Changing a minibinder against a Caulobacter head-tail adaptor protein

An arginine on a strand of the Caulobacter head-tail adaptor protein sets a positive charge beside two leucines, in a site otherwise made largely of loops and a little helix. This protein is the target of an 89-residue helical minibinder. Every structure and outcome here comes from computation, and no affinity has been measured.

Target sequence: MRAGQLPERVRFEQRGLDRNGDRLGDWVADPAFETAAGFTWLRGGETAINARLQGVQPVVVRVRISQLLATVTTAFRVVDLATGDVFAIRSRILDRRARVLDFACDTGGTDG

Starting binder: HKLSKKEFKKLFKEILDEIKEKKGLIISEELLDRMFDSLEKEIEENGDLGYILFYLIYDEEEVDSMSEEEIDEKAEELEREYRRYRRRR

Predicted structure:
């Protein structure tokens, strides 16, 4: 029943290439990567402690896995569609029993 | 019969291309190659390669028809096949 556990909407974005291919281009806002998500703001554990030592706010972004979302890597970023907030993806964890992907994210540098 | 890494990489790109075409997305071949390389690197480092490959290959309806044991078995087989072909390269 936990459909209400994914009340947020996000978009996963990756950078494209510039025309010359010499450097990463702009983030690509592709509607196909929009999905329902749940945010869990971390306050403990080793990952949360390490992120706070680096001066960033850790959050886990949970989505239901799909063929397309299985392509999301740490080269992507997360955009909260309601607020415009942007999160860097630091790791990906598949929870195979719940068929969800948990992306360990933080508010740290998404600058390229 | 075992697939070479080159054959597996080609199959993986074809699957990803089909997903993008079904969703109405057109991504340049250069960007698609970068997505593949990034995905391969991240999957290998995170250690969930078999399950990620499984979810890339089987759509949601197919997965819904499988038991948890069947999912685990297929994912383990995919991981072993990919790792074997990668080592031969």
């Amino acid at each position: 029943m936990r459909a209400g556990q994914l009340p947020e909407r996000v978009r996963f974005e990756q950078r494209g290439l510039d025309r010359n291919g010499d450097r990463l281009g702009d983030w690509v806002a592709d509607p196909a990567f929009e999905t329902a998500a749940g945010f869990t703001w971390l306050r403990g554990g080793e990952t949360a402690i390490n992120a706070r030592l680096q001066g960033v706010q850790p959050v886990v972004v949970r989505v239901r896995i799909s063929q397309l979302l299985a392509t999301v890597t740490t080269a992507f970023r997360v955009v909260d569609l309601a607020t415009g907030d942007v999160f860097a993806i630091r790791s990906r964890i598949l929870d195979r029993r719940a068929r969800v992907l948990d992306f360990a994210c933080d508010t740290g540098g998404t600058d390229g | 019969h075992k697939l070479s890494k080159k054959e597996f990489k080609k199959l993986f790109k074809e699957i990803l291309d089909e997903i993008k075409e079904k969703k109405g997305l057109i991504i340049s071949e250069e960007l698609l190659d970068r997505m593949f390389d990034s995905l391969e690197k991240e999957i290998e480092e995170n250690g969930d390669l078999g399950y990620i490959l499984f979810y890339l290959i089987y759509d949601e309806e197919e997965v819904d028809s499988m038991s948890e044991e069947e999912i685990d078995e297929k994912a383990e087989e995919l991981e072993r096949e990919y790792r074997r072909y990668r080592r031969r390269r």

Binder helix 2 lies along target Q14, L17, T73 and T74, while helix 3 meets target I65, Q67, L94 and R96. Each mutant is made from, and compared with, the baseline, meaning the best design so far. A change is carried forward only when its mutant becomes the baseline.

D59H may render the binder less potent than the baseline, by prediction. Binder D59 sits in a loop and only grazes target Q67. With histidine, the complex cannot be modelled reliably, which so faint a contact does not explain.

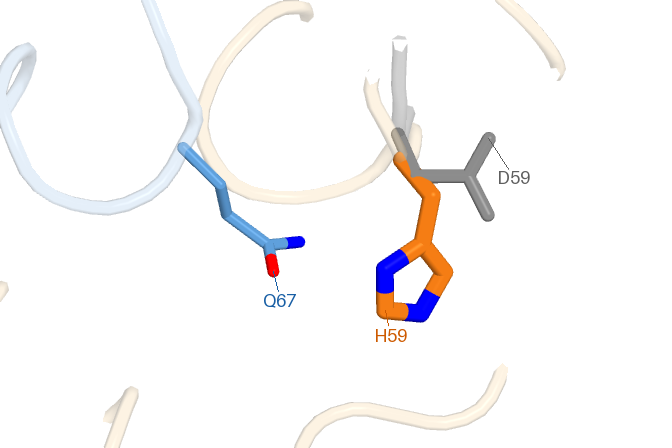
D59H near target Q67, with the old side chain gray, the new one orange and target residues blue. Throughout, dashed lines are the polar contacts of just the one model drawn; a bond that most other predictions lack is treated as absent in the text.

E42I presumably makes the binder inferior to the baseline in predicted binding. Binder E42, on helix 2, rests against target T73 and T74 and hydrogen-bonds to T74. Isoleucine cannot make that bond, which may be why the mutant finds no dependable placement.

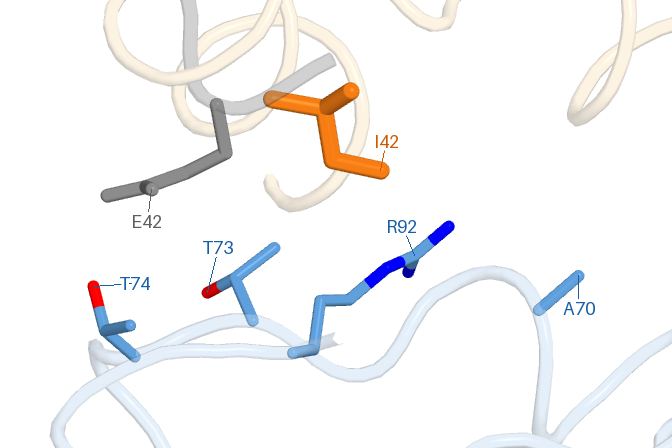
E42I with target A70, T73, T74 and R92.

With E30L/E42R/D48S introduced, predicted affinity falls sharply. Binder E30 leans on target L17, E42 holds the threonines, and D48 on helix 3 brushes target L94. The binding mode becomes uncertain. Removing three acids and adding a base may suit this arginine-bearing surface poorly, but no single change can be blamed.

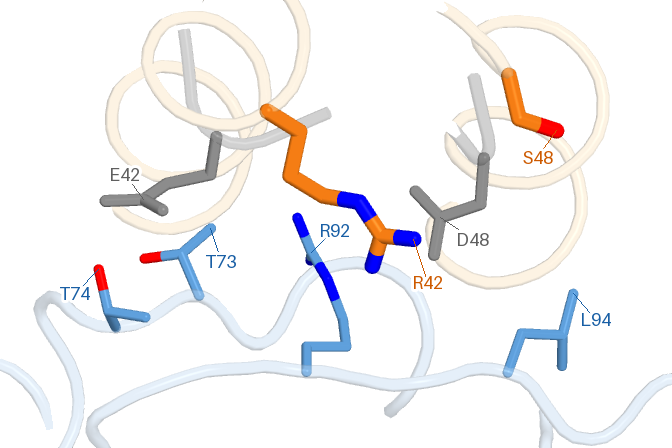
E42R and D48S, laid onto the earlier design's pose, with target T73, T74, R92 and L94.

S38R/I43V/D59L appears strongly detrimental to modelled binding. On helix 2, binder S38 hydrogen-bonds to target T73 and I43 just reaches target R92, while the loop's D59 skims target Q67. No trustworthy complex emerges. The charge again moves in the positive direction, though side-chain size changes too.

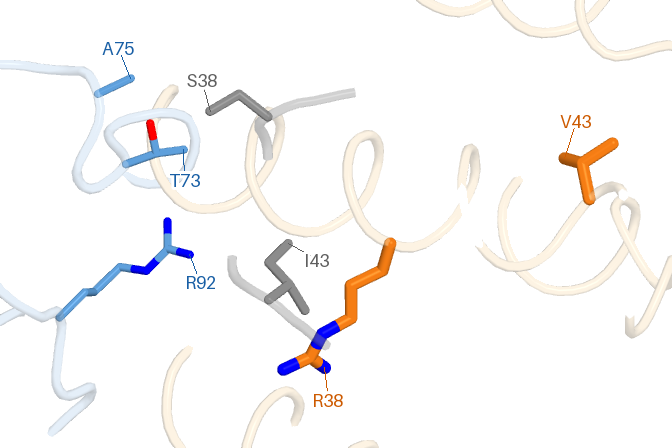
S38R and I43V, laid onto the earlier design's pose, with target T73, A75 and R92.

L39I/L56V leaves predicted binding about level with the baseline. Binder position 39 on helix 2 gives up target T71 and T73. Position 56 on helix 3 loses target A70 but keeps its backbone hydrogen bond to target Q67, which needs no particular side chain. The binder shifts, and a new salt bridge from its E68 to target R97 may help offset the losses.

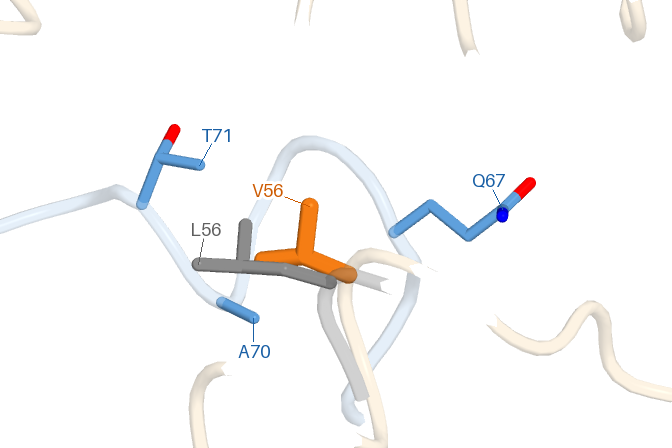
L56V with target Q67, A70 and T71.

R34K may weaken binding, according to the prediction. Binder R34, on helix 2, lies against target L17, and with lysine the placement becomes doubtful. Since the charge is preserved, arginine's reach or its broad, flat tip is probably what matters.

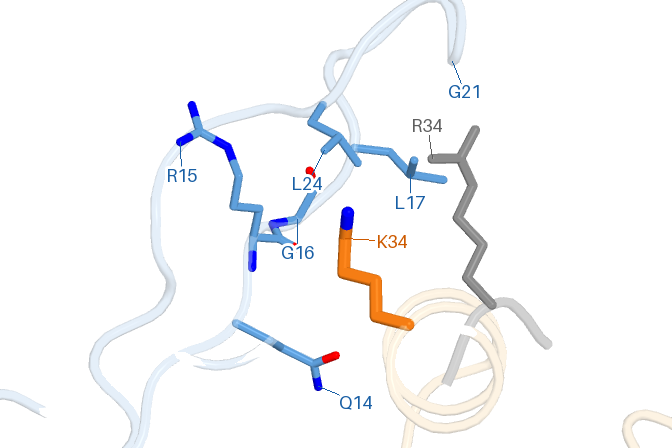
R34K, laid onto the earlier design's pose, with target Q14, R15, G16, L17, G21 and L24.

E42L presumably puts the binder below the baseline in predicted binding. Like isoleucine, leucine leaves the complex unresolved. Two differently branched hydrophobic residues faring alike suggests that target T73 and T74 favor a polar partner.

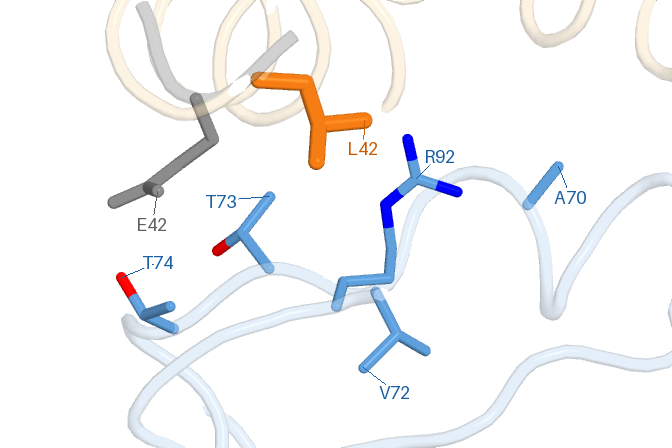
E42L with target A70, V72, T73, T74 and R92.

With I19L/E30I/E42R introduced, computed affinity drops steeply. Binder I19 on helix 1 contacts target Q67 and L68, E30 contacts target L17, and E42 bonds to target T74. None of these contacts can be followed in the mutant's uncertain model. Arginine at 42 could be repelled by nearby target R92, but it is not tested alone.

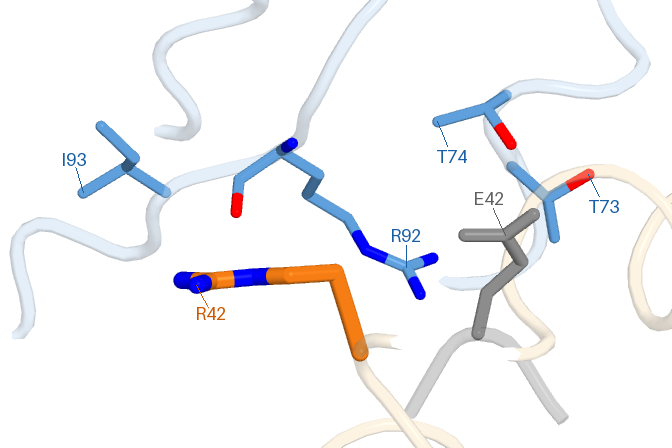
E42R, laid onto the earlier design's pose, with target T73, T74, R92 and I93.

L16S/I52W appears inconsequential for predicted binding. On helix 1, the small serine loses the leucine's contact with target T71. On helix 3, tryptophan spreads over target A70, R92, L94 and L101, a patch that isoleucine hardly reaches. The binder shifts and its I19 leaves target Q67 and L68, so gains and losses may cancel.

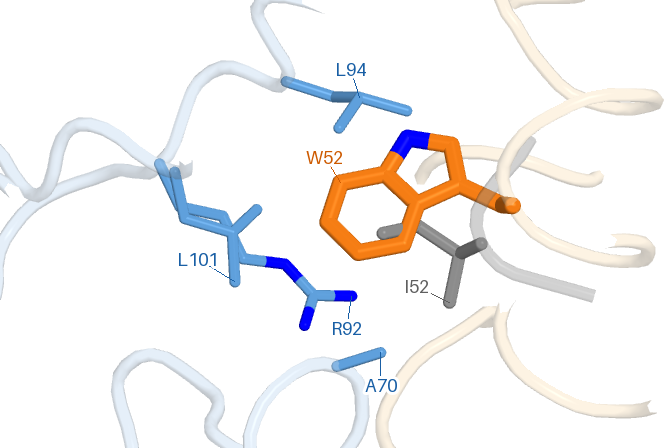
I52W with target A70, R92, L94 and L101.

S38Y is a predicted regression from the baseline. The serine's hydroxyl sits close to helix 2, where it can bond to target T73. Tyrosine carries its hydroxyl beyond a bulky ring, and crowding may be why no reliable arrangement is found.

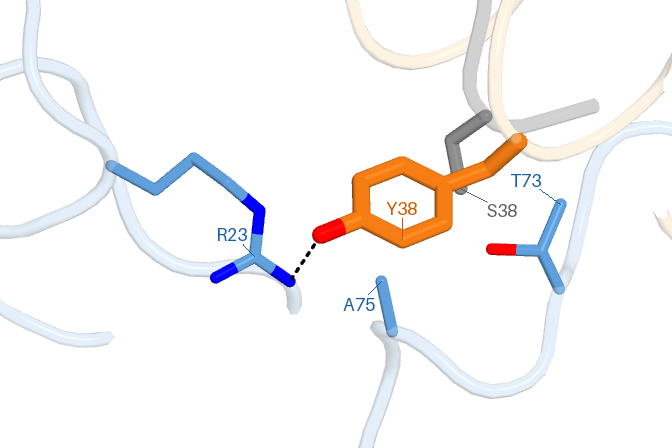
S38Y with target R23, T73 and A75.

E44D may render the binder more potent, by prediction, and this mutant becomes the baseline. Neither acid at this helix 2 position keeps in touch with the target, and binder L31 even loses target G16. The contacts do not explain the gain.

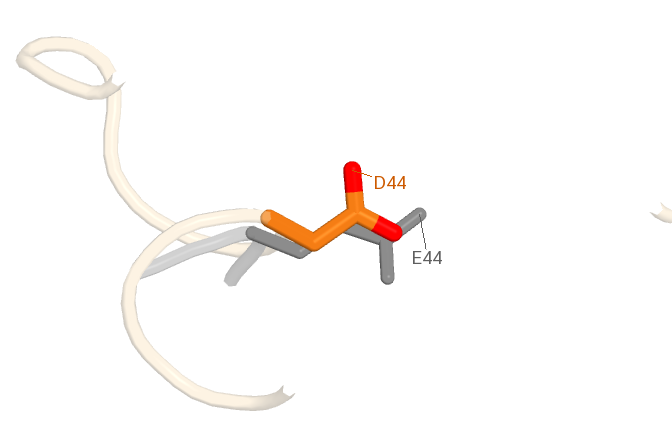
E44D, with no target residue close enough to be drawn.

S38D presumably makes the binder superior in predicted binding, and it joins E44D in the baseline. The serine, by now simply resting on target T73, gives way to an aspartate that forms a salt bridge with target R23. A short acid plausibly supplies the opposite charge without tyrosine's bulk. Binder F12, I26 and L31 also gain target T71, D30 and L17, respectively, while L56 loses target A70.

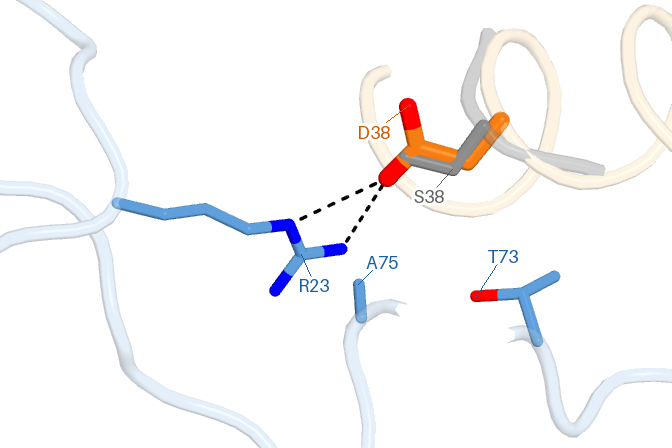
S38D with target R23, T73 and A75.

With N46Q introduced, predicted affinity holds steady. On helix 2, asparagine scarcely reaches target R92, whereas the longer glutamine hydrogen-bonds to both its backbone and its side chain. Binder L56 gains target A70 and T71, and F12 loses target T71. New hydrogen bonds need not improve a design.

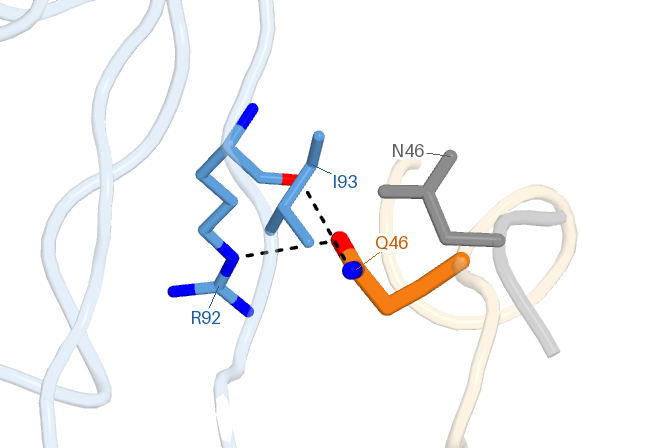
N46Q with target R92 and I93.

D59Y appears highly detrimental to modelled binding. As with histidine, a ring replaces the loop aspartate beside target Q67, and the complex loses definition. The aspartate's charge or its influence on loop shape may matter more than its light contact.

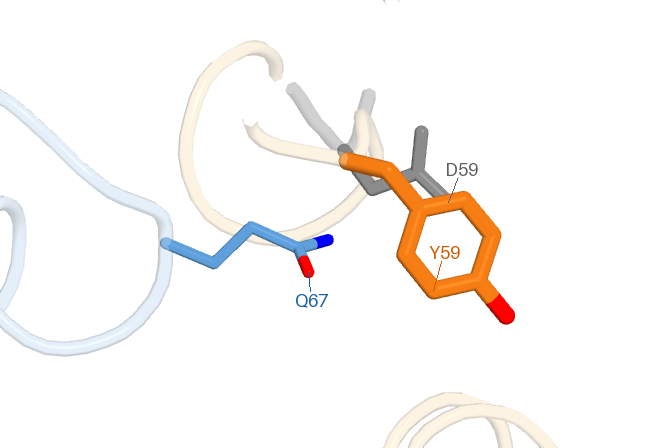
D59Y, laid onto the earlier design's pose, with target Q67.

D72E brings no real change from the baseline in predicted binding. Binder D72 on helix 5 is at the edge of contact with target R96, and glutamate makes no lasting contact. Binder L56 regains target A70. Keeping the charge at a peripheral position seems to disturb little.

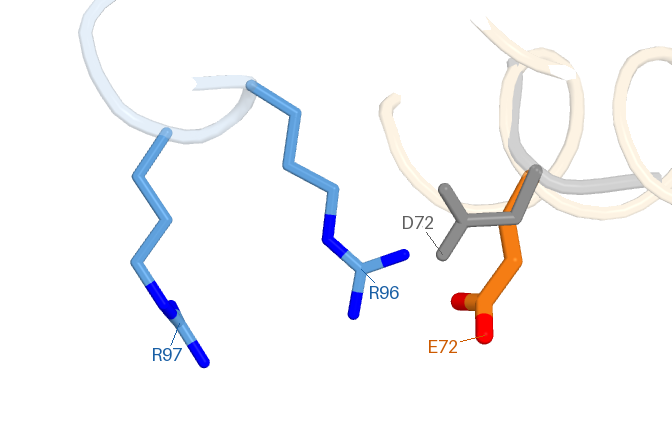
D72E with target R96 and R97.

L31D/Y55L may render the binder far less potent, by prediction. Binder L31 on helix 2 covers target Q14 and L17, and aspartate abandons both. On helix 3, Y55 spans target I65 and L94, while leucine reaches I65 and A70 instead. Binder I52 also loses target L94, and I57 loses its backbone bond to target Q67. Reduced hydrophobic coverage is a likely cause, though either change could dominate.

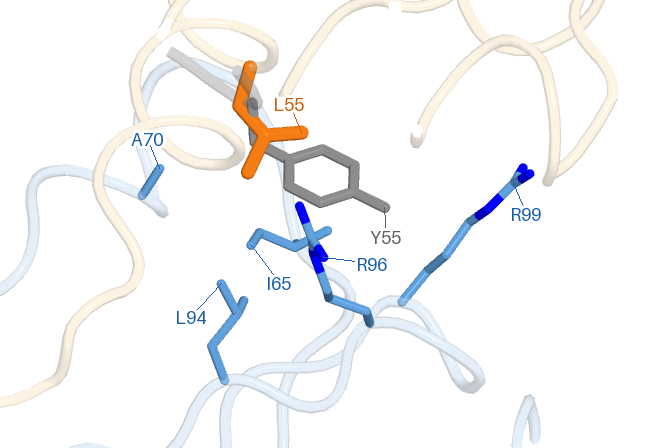
Y55L with target I65, A70, L94, R96 and R99.

I15A/I27V/E42D presumably leaves the binder inferior to the baseline in predicted binding. All three side chains shrink: binder position 15 on helix 1 loses target Q67, and loop position 27 loses target F33. Aspartate at 42 keeps target T73 and pairs with target R92, but drops the hydrogen bonds to target T74, hinting that length matters as well as charge. Binder Y55 also loses target L94, and I57 its bond to target Q67, so the cause cannot be isolated.

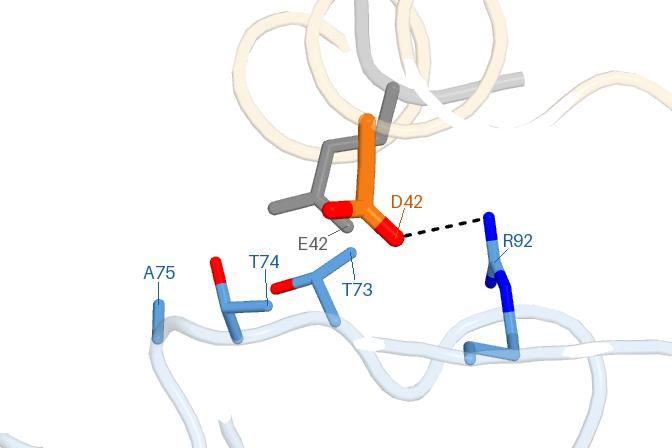
E42D with target T73, T74, A75 and R92.

With N46Q/L49A/L56I introduced, predicted affinity rises, and all three changes enter the baseline. Binder Q46 now only skirts target S91 and R92, and position 49 on helix 3 stays out of contact. I56 keeps the backbone bond to target Q67 and settles against target A70 and T71, while L31 regains target G16. The fit of I56 may help, but leucine makes those same contacts in the neutral N46Q mutant, so the credit stays with the combination.

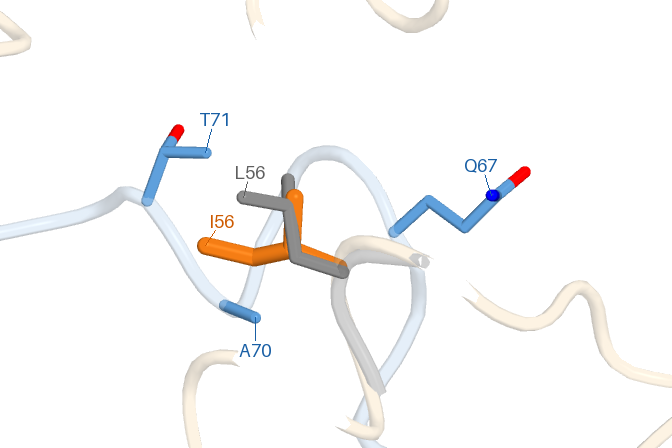
L56I with target Q67, A70 and T71.

I27V/L31M appears beneficial to predicted binding, and both changes are kept. In the binder loop, valine loses target F33 and only grazes target Q14. Methionine at 31 retains leucine's contacts with target Q14, G16 and L17. Its flexible, nonpolar chain may fit that surface more comfortably, but the contacts alone do not account for the gain.

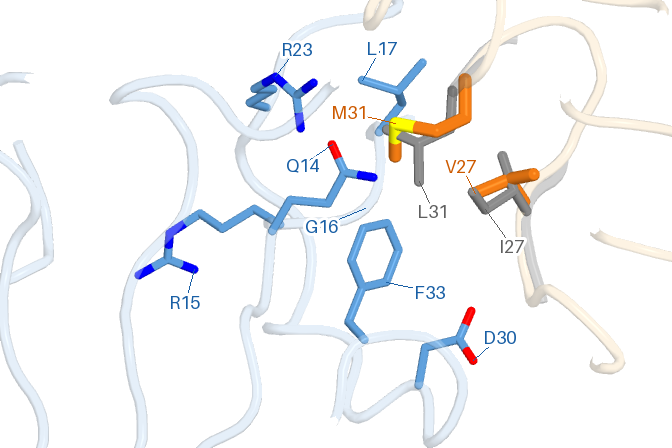
L31M and I27V with target Q14, R15, G16, L17, R23, D30 and F33.

The best design overall carries I27V/L31M/S38D/E44D/N46Q/L49A/L56I. It is predicted to bind far better than the start, with a confidently modelled interface.

Final binder: HKLSKKEFKKLFKEILDEIKEKKGLIVSEEMLDRMFDDLEKEIDEQGDAGYILFYIIYDEEEVDSMSEEEIDEKAEELEREYRRYRRRR

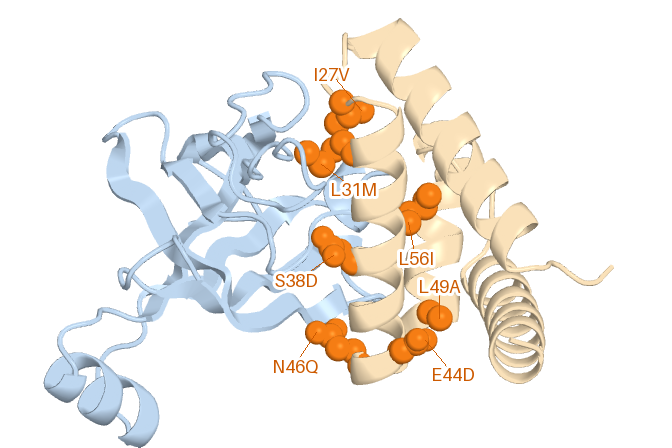
The whole final complex, target pale blue and binder pale orange, with side chains that differ from the start as orange spheres.

For this target, the predictions favor acids facing its arginines. In the final model, binder D38 pairs with target R23, E42 and D48 with target R92, D64 and E68 with target R99, and D72 with target R96. Position 38 does best with a short acid, and 42 with a glutamate that also reaches target T74. Aspartate is preferred at 59, for less evident reasons. Binder R34 fares better than lysine despite its nearness to target R23, and in the final model it lies on target L17 and bonds to the backbone of target G21.

Among these charges, the favored designs keep nonpolar coverage: methionine at binder position 31 over target Q14, G16 and L17, Y55 over target I65 and L94, and isoleucine at 56 against target A70 and T71, with the backbone of 56 and 57 bonded to target Q67. The predictions argue against hydrophobic residues at 42, rings at 38 or 59, and lysine at 34. On the weaker evidence of combined changes, they also discourage arginine at 38 or 42, and an acid at 31 together with loss of the ring at 55.